Antibody mutations at the surface of a BrnT family toxin

A lone tryptophan lies on a strand of this site, amid small hydrophobic side chains and many charged ones. The target is a bacterial BrnT family toxin, and the binder is an antibody Fv. Every structure and outcome here reflects how a computational model sees the interface, and none comes from an experiment.

Target sequence: MAIGFEWDERKRASNERKHGVDLLRAARIFEGEVLEAPDRRRDYGEPRFIAIGLVGDDCFVLVWTPRNGRRRLISAWKGGRDERQIHQDRVSGRNPRDG

Starting design: VH: QVQLVQSGAEVKKPGSSVKVSCKASGGTLDRSGVSWVRQAPGQGLEWMGWIYSLIDYINYAQKFQGRVIITADESSNTAYMELNSLKSEDTAVYYCAKADYNEDSTSDSDDGNPLSIWGQGTMVTVSS VL: DIVLTQTPLSLPVSLGDQASISCRSSQSLLDSKGNTYLHWYLQKPGQSPKLLIYKASNRFSGVPDRFSGSGSGTDFTLKISRVEAEDLGVYFCSQTFQVPDPTFGAGTKLELK

Backbone model:
């Protein structure tokens, strides 16, 4: 099942200026394996989700919300070593580090 | 700049539990993990565990596995550390700490950053 | 785990002295991109640790020029060119090569003679 994307072009431009990341490039994480969790940072009045995935050699963190059967893209930034490790652990089926 | 403020000192009996809070202000907890580090009197620093609250990813040091519970409440911008089955050797100052992260930065070159933002510490004394 | 060994454990000085503190790692802290994940902290009594030097040689914001760090791989040095009263306390090295769990040296107490 192919789920489409939607976005606000002004937010896309703002995200690239602020974080150096194109929302549409970051959305390509959904072409591969994605770690996803609910966004519980605050009560947004709508469900929001955080996705972590890879596009080539880049790791992206992407915030989105469901809208009319599509993923509405909100923000994205590059992940570092922590996000890559979390993604690798989860998609490989490894438990969190034992210490 | 993010600041971390911890709950006050506690005196506990052996076998009980303690829950220490760590509230962020001037920023959020969401772009880097929060570590918990303790220091027994006159001793060095000992990492206990870490939470990456954006996705509730948690890692515990093996020494504390099964006794420590680390959580975060995103709505109150607060992380918590609970240590159960307290013993006298758990008497220590407990710190929360995090790496600095600038949400407005477009640079991704500063990976592996050290803990630069520390709470003031919470003294937990375990005595009969 | 990566073990950090600090020497000396106690360093008596007079104000105005140079001071040198060593940290040795059980394995290399250098990655394939040339980054070195060793850091230095100062902790004064009753205070939380304060970051001084990150990634071997970079001074953290607000840290005076008299502090310098050097080293690569497994051997690292923190130097203080002219010790001042505010520099007294315990110095720790720490590594972040191992993700997510840093380790710490045992500390070096810089104290007046």

Binder residues are marked HC (heavy chain) or LC (light chain), and unmarked residues belong to the target. Numbering runs sequentially along each chain. Each mutant is made from and compared with the working design, the best so far.

HC R31 rests against target W77. Would HC R31->M bind better or worse than the starting design? Worse, by prediction, and no reliable binding mode emerges. Methionine is long but uncharged, so it may forfeit an attraction between arginine and the tryptophan ring.

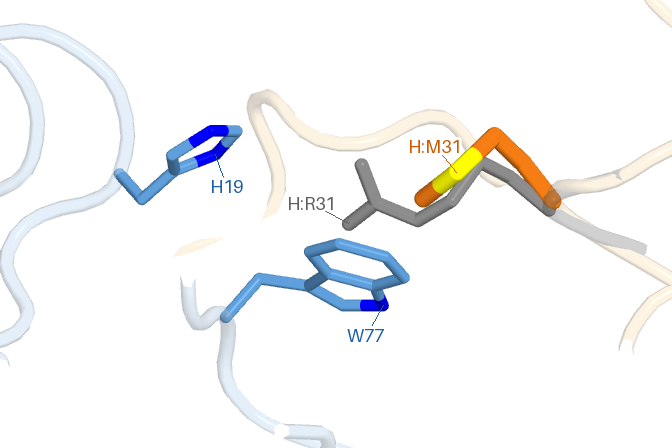
HC R31->M is shown with the old side chain in gray, the new one in orange, and target H19 and W77 in blue. The close-ups each come from a single predicted structure, whose polar contacts are dashed; the text goes by what most predictions agree on, which may be fewer bonds.

HC E103 grazes target H19, while HC S105 has no lasting contact. Are HC E103->D and HC S105->T expected to increase affinity? No, a decrease is expected, and the binder's placement is uncertain. The sparse original contacts do not explain this.

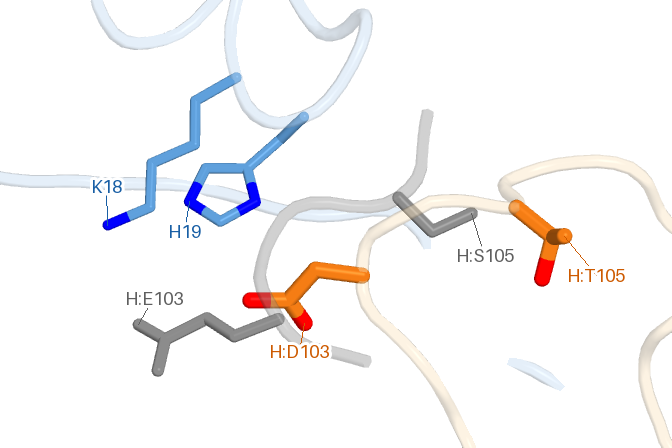
HC E103->D and HC S105->T appear with target K18 and H19.

HC D56 brushes target R40, and HC T106 lies against H19. Does combining HC D56->P with HC T106->N enhance binding? No, predicted binding falls, with no dependable pose. Proline may strain CDR-H2, or asparagine may suit the histidine less well.

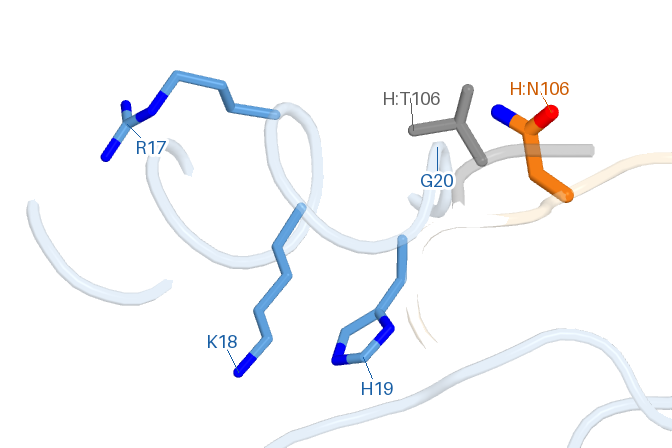
HC T106->N appears with target R17, K18, H19 and G20.

HC Y52 and HC Y57 both touch target I86 and hydrogen-bond to E83 and D89, respectively. How does a mutant with HC Y52->F and HC Y57->D bind compared with the working design? More weakly, according to the model, which cannot place it reliably. Both hydroxyls are gone, and the new aspartate may repel D89.

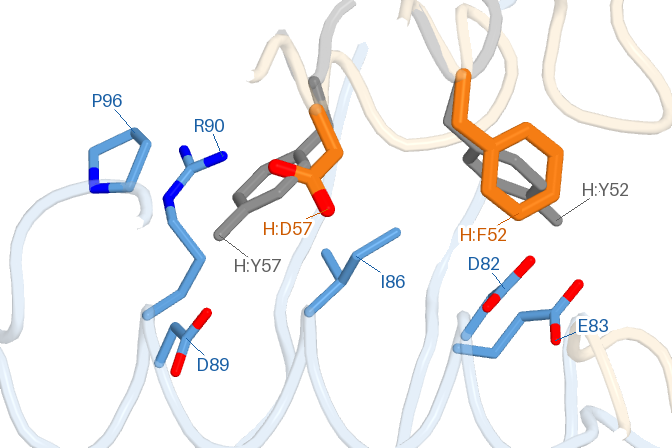
HC Y52->F and HC Y57->D appear with target E83, I86 and D89.

HC Y57 meets target I86, D89 and P96, and HC T106 meets H19. Would HC Y57->F with HC T106->V bind better or worse? The prediction is worse, with the contacts unresolved. Each mutation roughly preserves shape but removes a hydroxyl, suggesting that at least one of those groups matters.

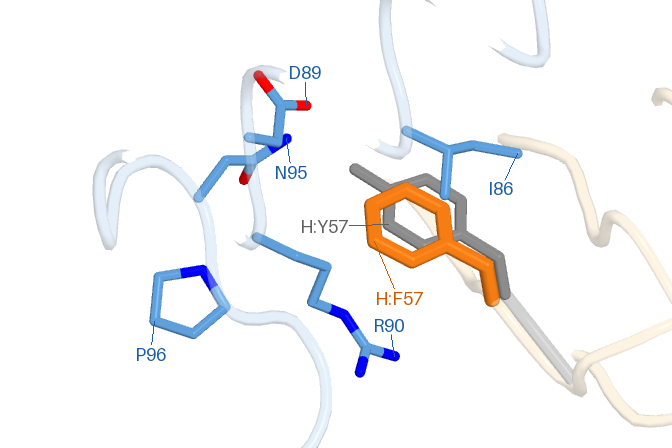
HC Y57->F appears with target I86, D89 and P96.

Is HC R31->Y, which replaces the arginine against target W77 with an aromatic ring, expected to increase affinity? No, it is expected to lower it, and no clear pose results. Since methionine also falls short, the positive charge may matter more than hydrophobic bulk.

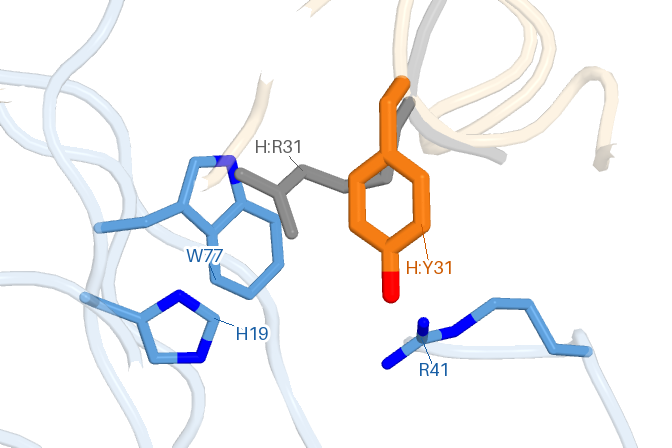
HC R31->Y appears with target H19, R41 and W77.

HC N59 lightly touches target P96 and R97. Does HC N59->D, together with HC R31->F at the W77 contact, enhance binding? No, modelled binding is reduced and the arrangement is uncertain. Losing the arginine again is a plausible cause, though the aspartate may contribute.

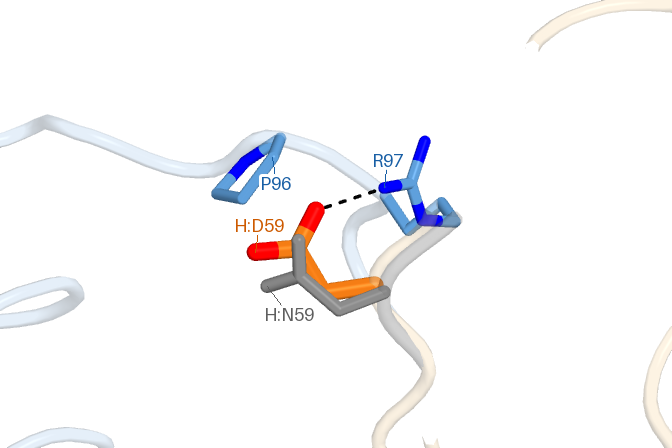
HC N59->D appears with target P96 and R97.

LC T96 hydrogen-bonds through its backbone to target R81, while HC N113 has no stable partner on the target. How does a mutant with HC N113->S and LC T96->D compare? It is predicted to bind more tightly, and both mutations enter the working design. LC D96 forms a salt bridge with R81, HC S113 brushes the same arginine, and the HC G33 backbone gains a hydrogen bond to D82. The charge pairing is an appealing explanation, but neither mutation is tested alone.

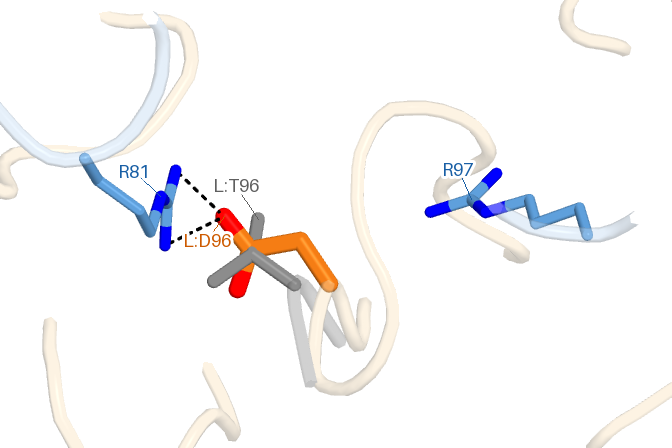
LC T96->D appears with target R81 and R97.

In this working design, HC R31 still touches target W77, and LC V99 sits against Q85. Would HC R31->G with LC V99->I bind better or worse? Far worse, in the prediction, with no trustworthy pose. Glycine removes the side chain that covers W77, and isoleucine may crowd Q85.

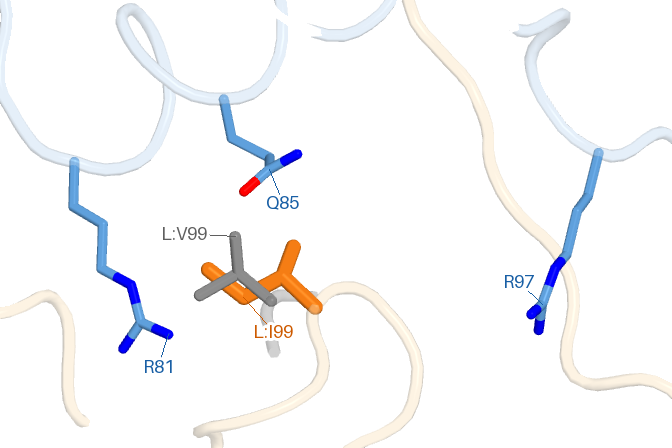
LC V99->I appears with target R81, Q85 and R97.

Neither LC P100 nor LC D101 consistently reaches the target. Are LC P100->E and LC D101->E expected to increase affinity? No, a large decrease is expected, and the complex is poorly defined. Direct contacts offer no explanation, though the extra charge or length might disturb CDR-L3.

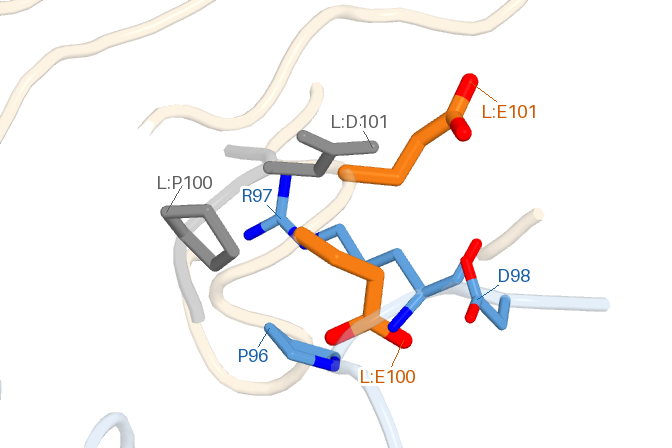
LC P100->E and LC D101->E appear with target P96, R97 and D98.

HC Y52 touches target I86 and hydrogen-bonds to E83, while HC Y101 hydrogen-bonds to the K78 backbone. Does HC Y52->R with HC Y101->I enhance binding? No, predicted binding drops sharply, leaving no credible placement. Isoleucine cannot make that side-chain hydrogen bond, and arginine may fit poorly in the ring's place despite the nearby acid.

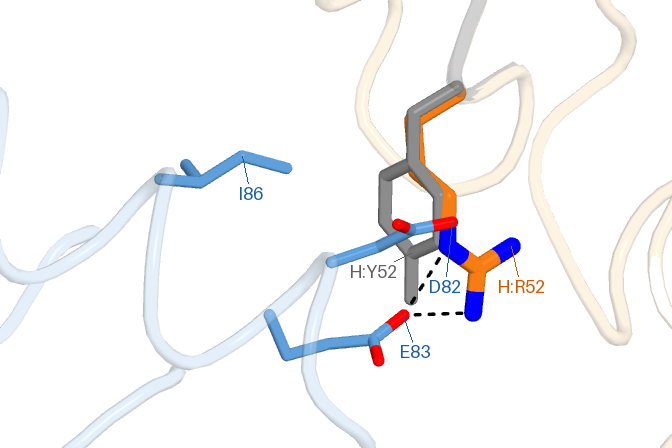
HC Y52->R appears with target D82, E83 and I86.

HC Y57 leans on target I86 and hydrogen-bonds to D89, whereas LC P102 makes no regular contact. How does a mutant with HC Y57->W and LC P102->G bind? More weakly than the working design, by prediction, and in no settled orientation. Tryptophan may miss the bond to D89, or glycine may loosen CDR-L3.

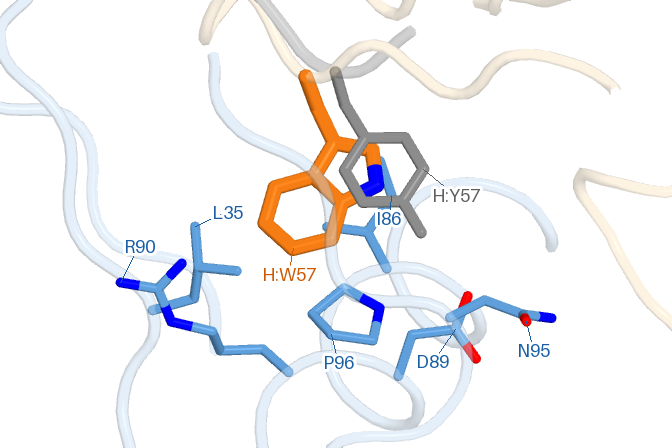
HC Y57->W appears with target L35, I86, D89 and R90.

Would LC P100->G, at a proline with no persistent hold on the target, bind better or worse? Neither: predicted binding is about the same, and the mutation is not kept. Glycine likewise stays clear of the target, although HC D110 gains a salt bridge with R84. The proline ring itself seems dispensable.

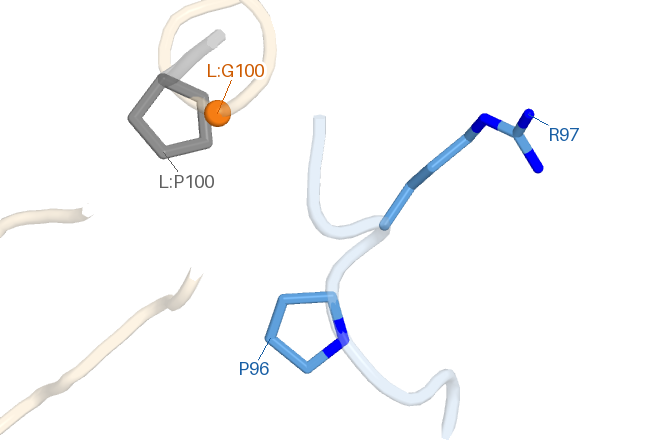
LC P100->G appears with target P96 and R97.

HC G112 only skims target R81. Is HC G112->S expected to increase affinity? No, little change is expected, so the working design stands. Serine presses against R81 and HC D110 meets R84, but HC D30 loses its close packing with R41. These gains and the loss may cancel.

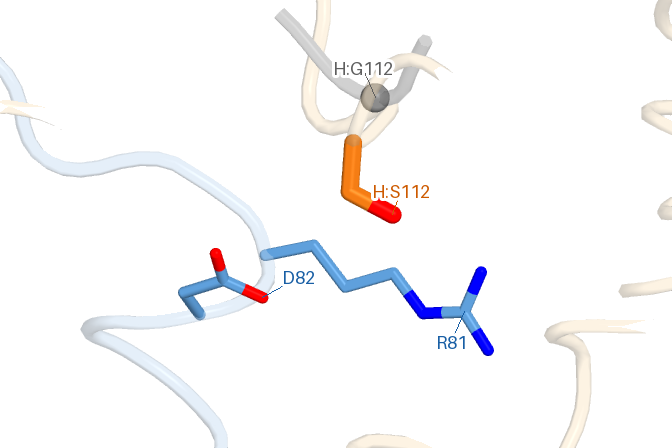
HC G112->S appears with target R81 and D82.

HC Y52 engages target E83 and I86, and HC D104 just reaches K18. Does HC Y52->L with HC D104->P enhance binding? No, computed binding is greatly reduced, and the new contacts cannot be read reliably. Leucine cannot hydrogen-bond to E83 as tyrosine does, and proline may also distort CDR-H3.

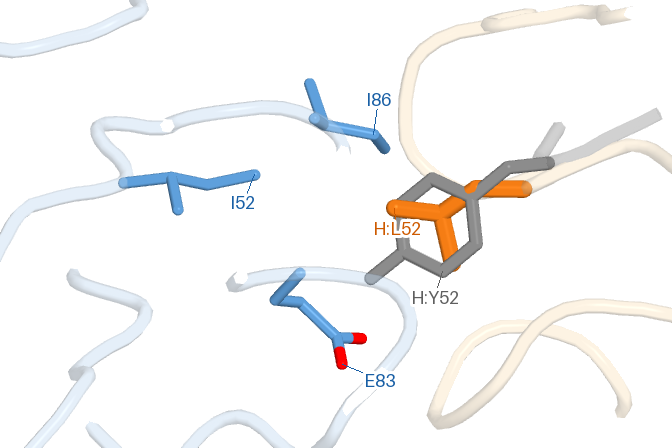
HC Y52->L appears with target I52, E83 and I86.

HC S109 has no sustained contact with the target. How does HC S109->P bind compared with the working design? More tightly, in the model, and it is carried forward. Proline settles against G80 and forms a backbone-to-backbone hydrogen bond with R81, while HC S113 replaces HC G33 as a hydrogen-bond partner of D82. The ring probably steadies CDR-H3 where a target glycine allows a close approach.

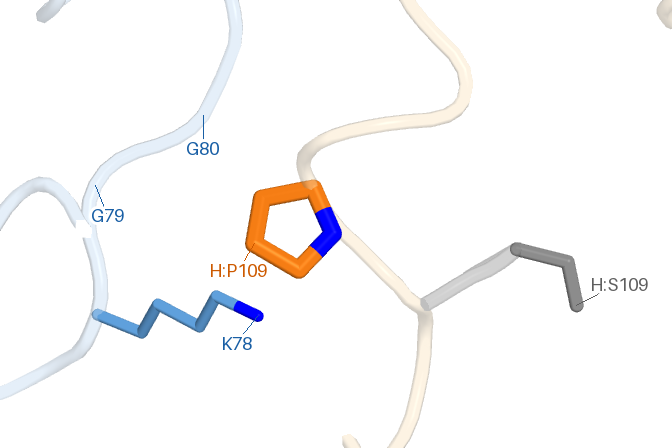
HC S109->P appears with target K78, G79 and G80.

HC I55 now touches target L35 and A37, while LC P100 still has no firm contact. Would HC I55->V with LC P100->T bind better or worse? Far better, by prediction, and both join the working design. Valine reaches target I50 and I52 as well as L35 and A37, and HC Y57 gains close contact with D89. The smaller side chain may seat more fully in this hydrophobic patch. LC T100 finds no steady partner, but an indirect contribution cannot be excluded.

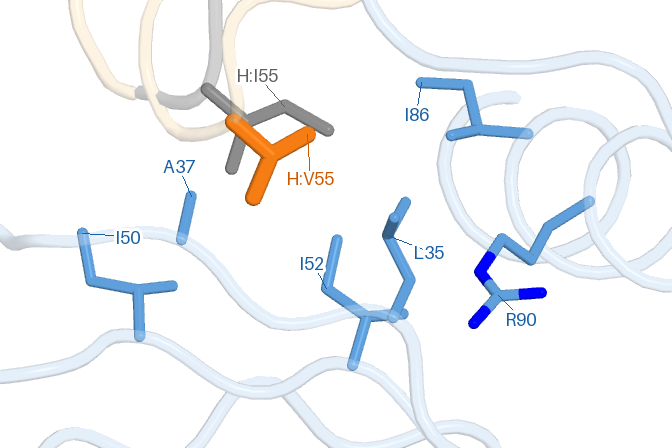
HC I55->V appears with target L35, A37, I50 and I52.

HC V55 nestles among target L35, A37, I50 and I52. Is HC V55->E expected to increase affinity? No, a steep decrease is expected, with no convincing pose, so valine stays. Burying a charge among these nonpolar side chains is probably costly.

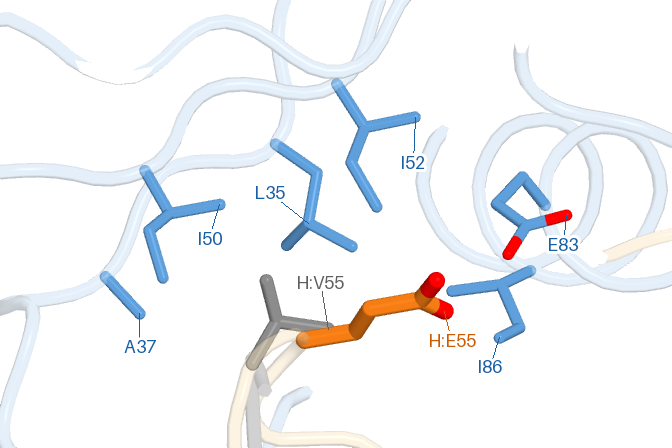
HC V55->E appears with target L35, A37, I50, I52 and E83.

The best design overall carries HC I55->V, HC S109->P, HC N113->S, LC T96->D and LC P100->T. It is predicted to bind far better than the starting design, with a confidently modelled interface.

Final design: VH: QVQLVQSGAEVKKPGSSVKVSCKASGGTLDRSGVSWVRQAPGQGLEWMGWIYSLVDYINYAQKFQGRVIITADESSNTAYMELNSLKSEDTAVYYCAKADYNEDSTSDPDDGSPLSIWGQGTMVTVSS VL: DIVLTQTPLSLPVSLGDQASISCRSSQSLLDSKGNTYLHWYLQKPGQSPKLLIYKASNRFSGVPDRFSGSGSGTDFTLKISRVEAEDLGVYFCSQDFQVTDPTFGAGTKLELK

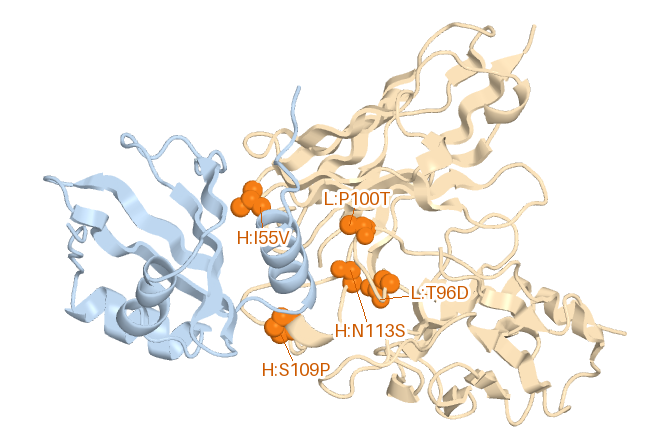
The final complex is shown with the target in pale blue, the binder in pale orange, and side chains that differ from the start as orange spheres.

Against this target, the predictions favor a compact hydrophobic contact surrounded by matched polar partners. HC V55 offers a small nonpolar side chain to target L35, A37, I50 and I52, with HC L54 alongside. Aromatic HC W50, HC Y52 and HC Y57 gather around I86, and the tyrosines hydrogen-bond to E83 and D89. Arginine is preferred at HC 31, against W77, and proline at HC 109, against G79 and G80. Acids answer the target's arginines: HC D30 pairs with R41, LC D96 with R81, and HC D110 with R84.

The predictions argue against an acid at HC 55 and against replacing HC R31 with a neutral residue. They also discourage replacing HC Y52 or HC Y57, although those positions are changed only alongside other mutations. Extra negative charge is no general remedy, and seems best reserved for positions where it can pair directly with a target arginine.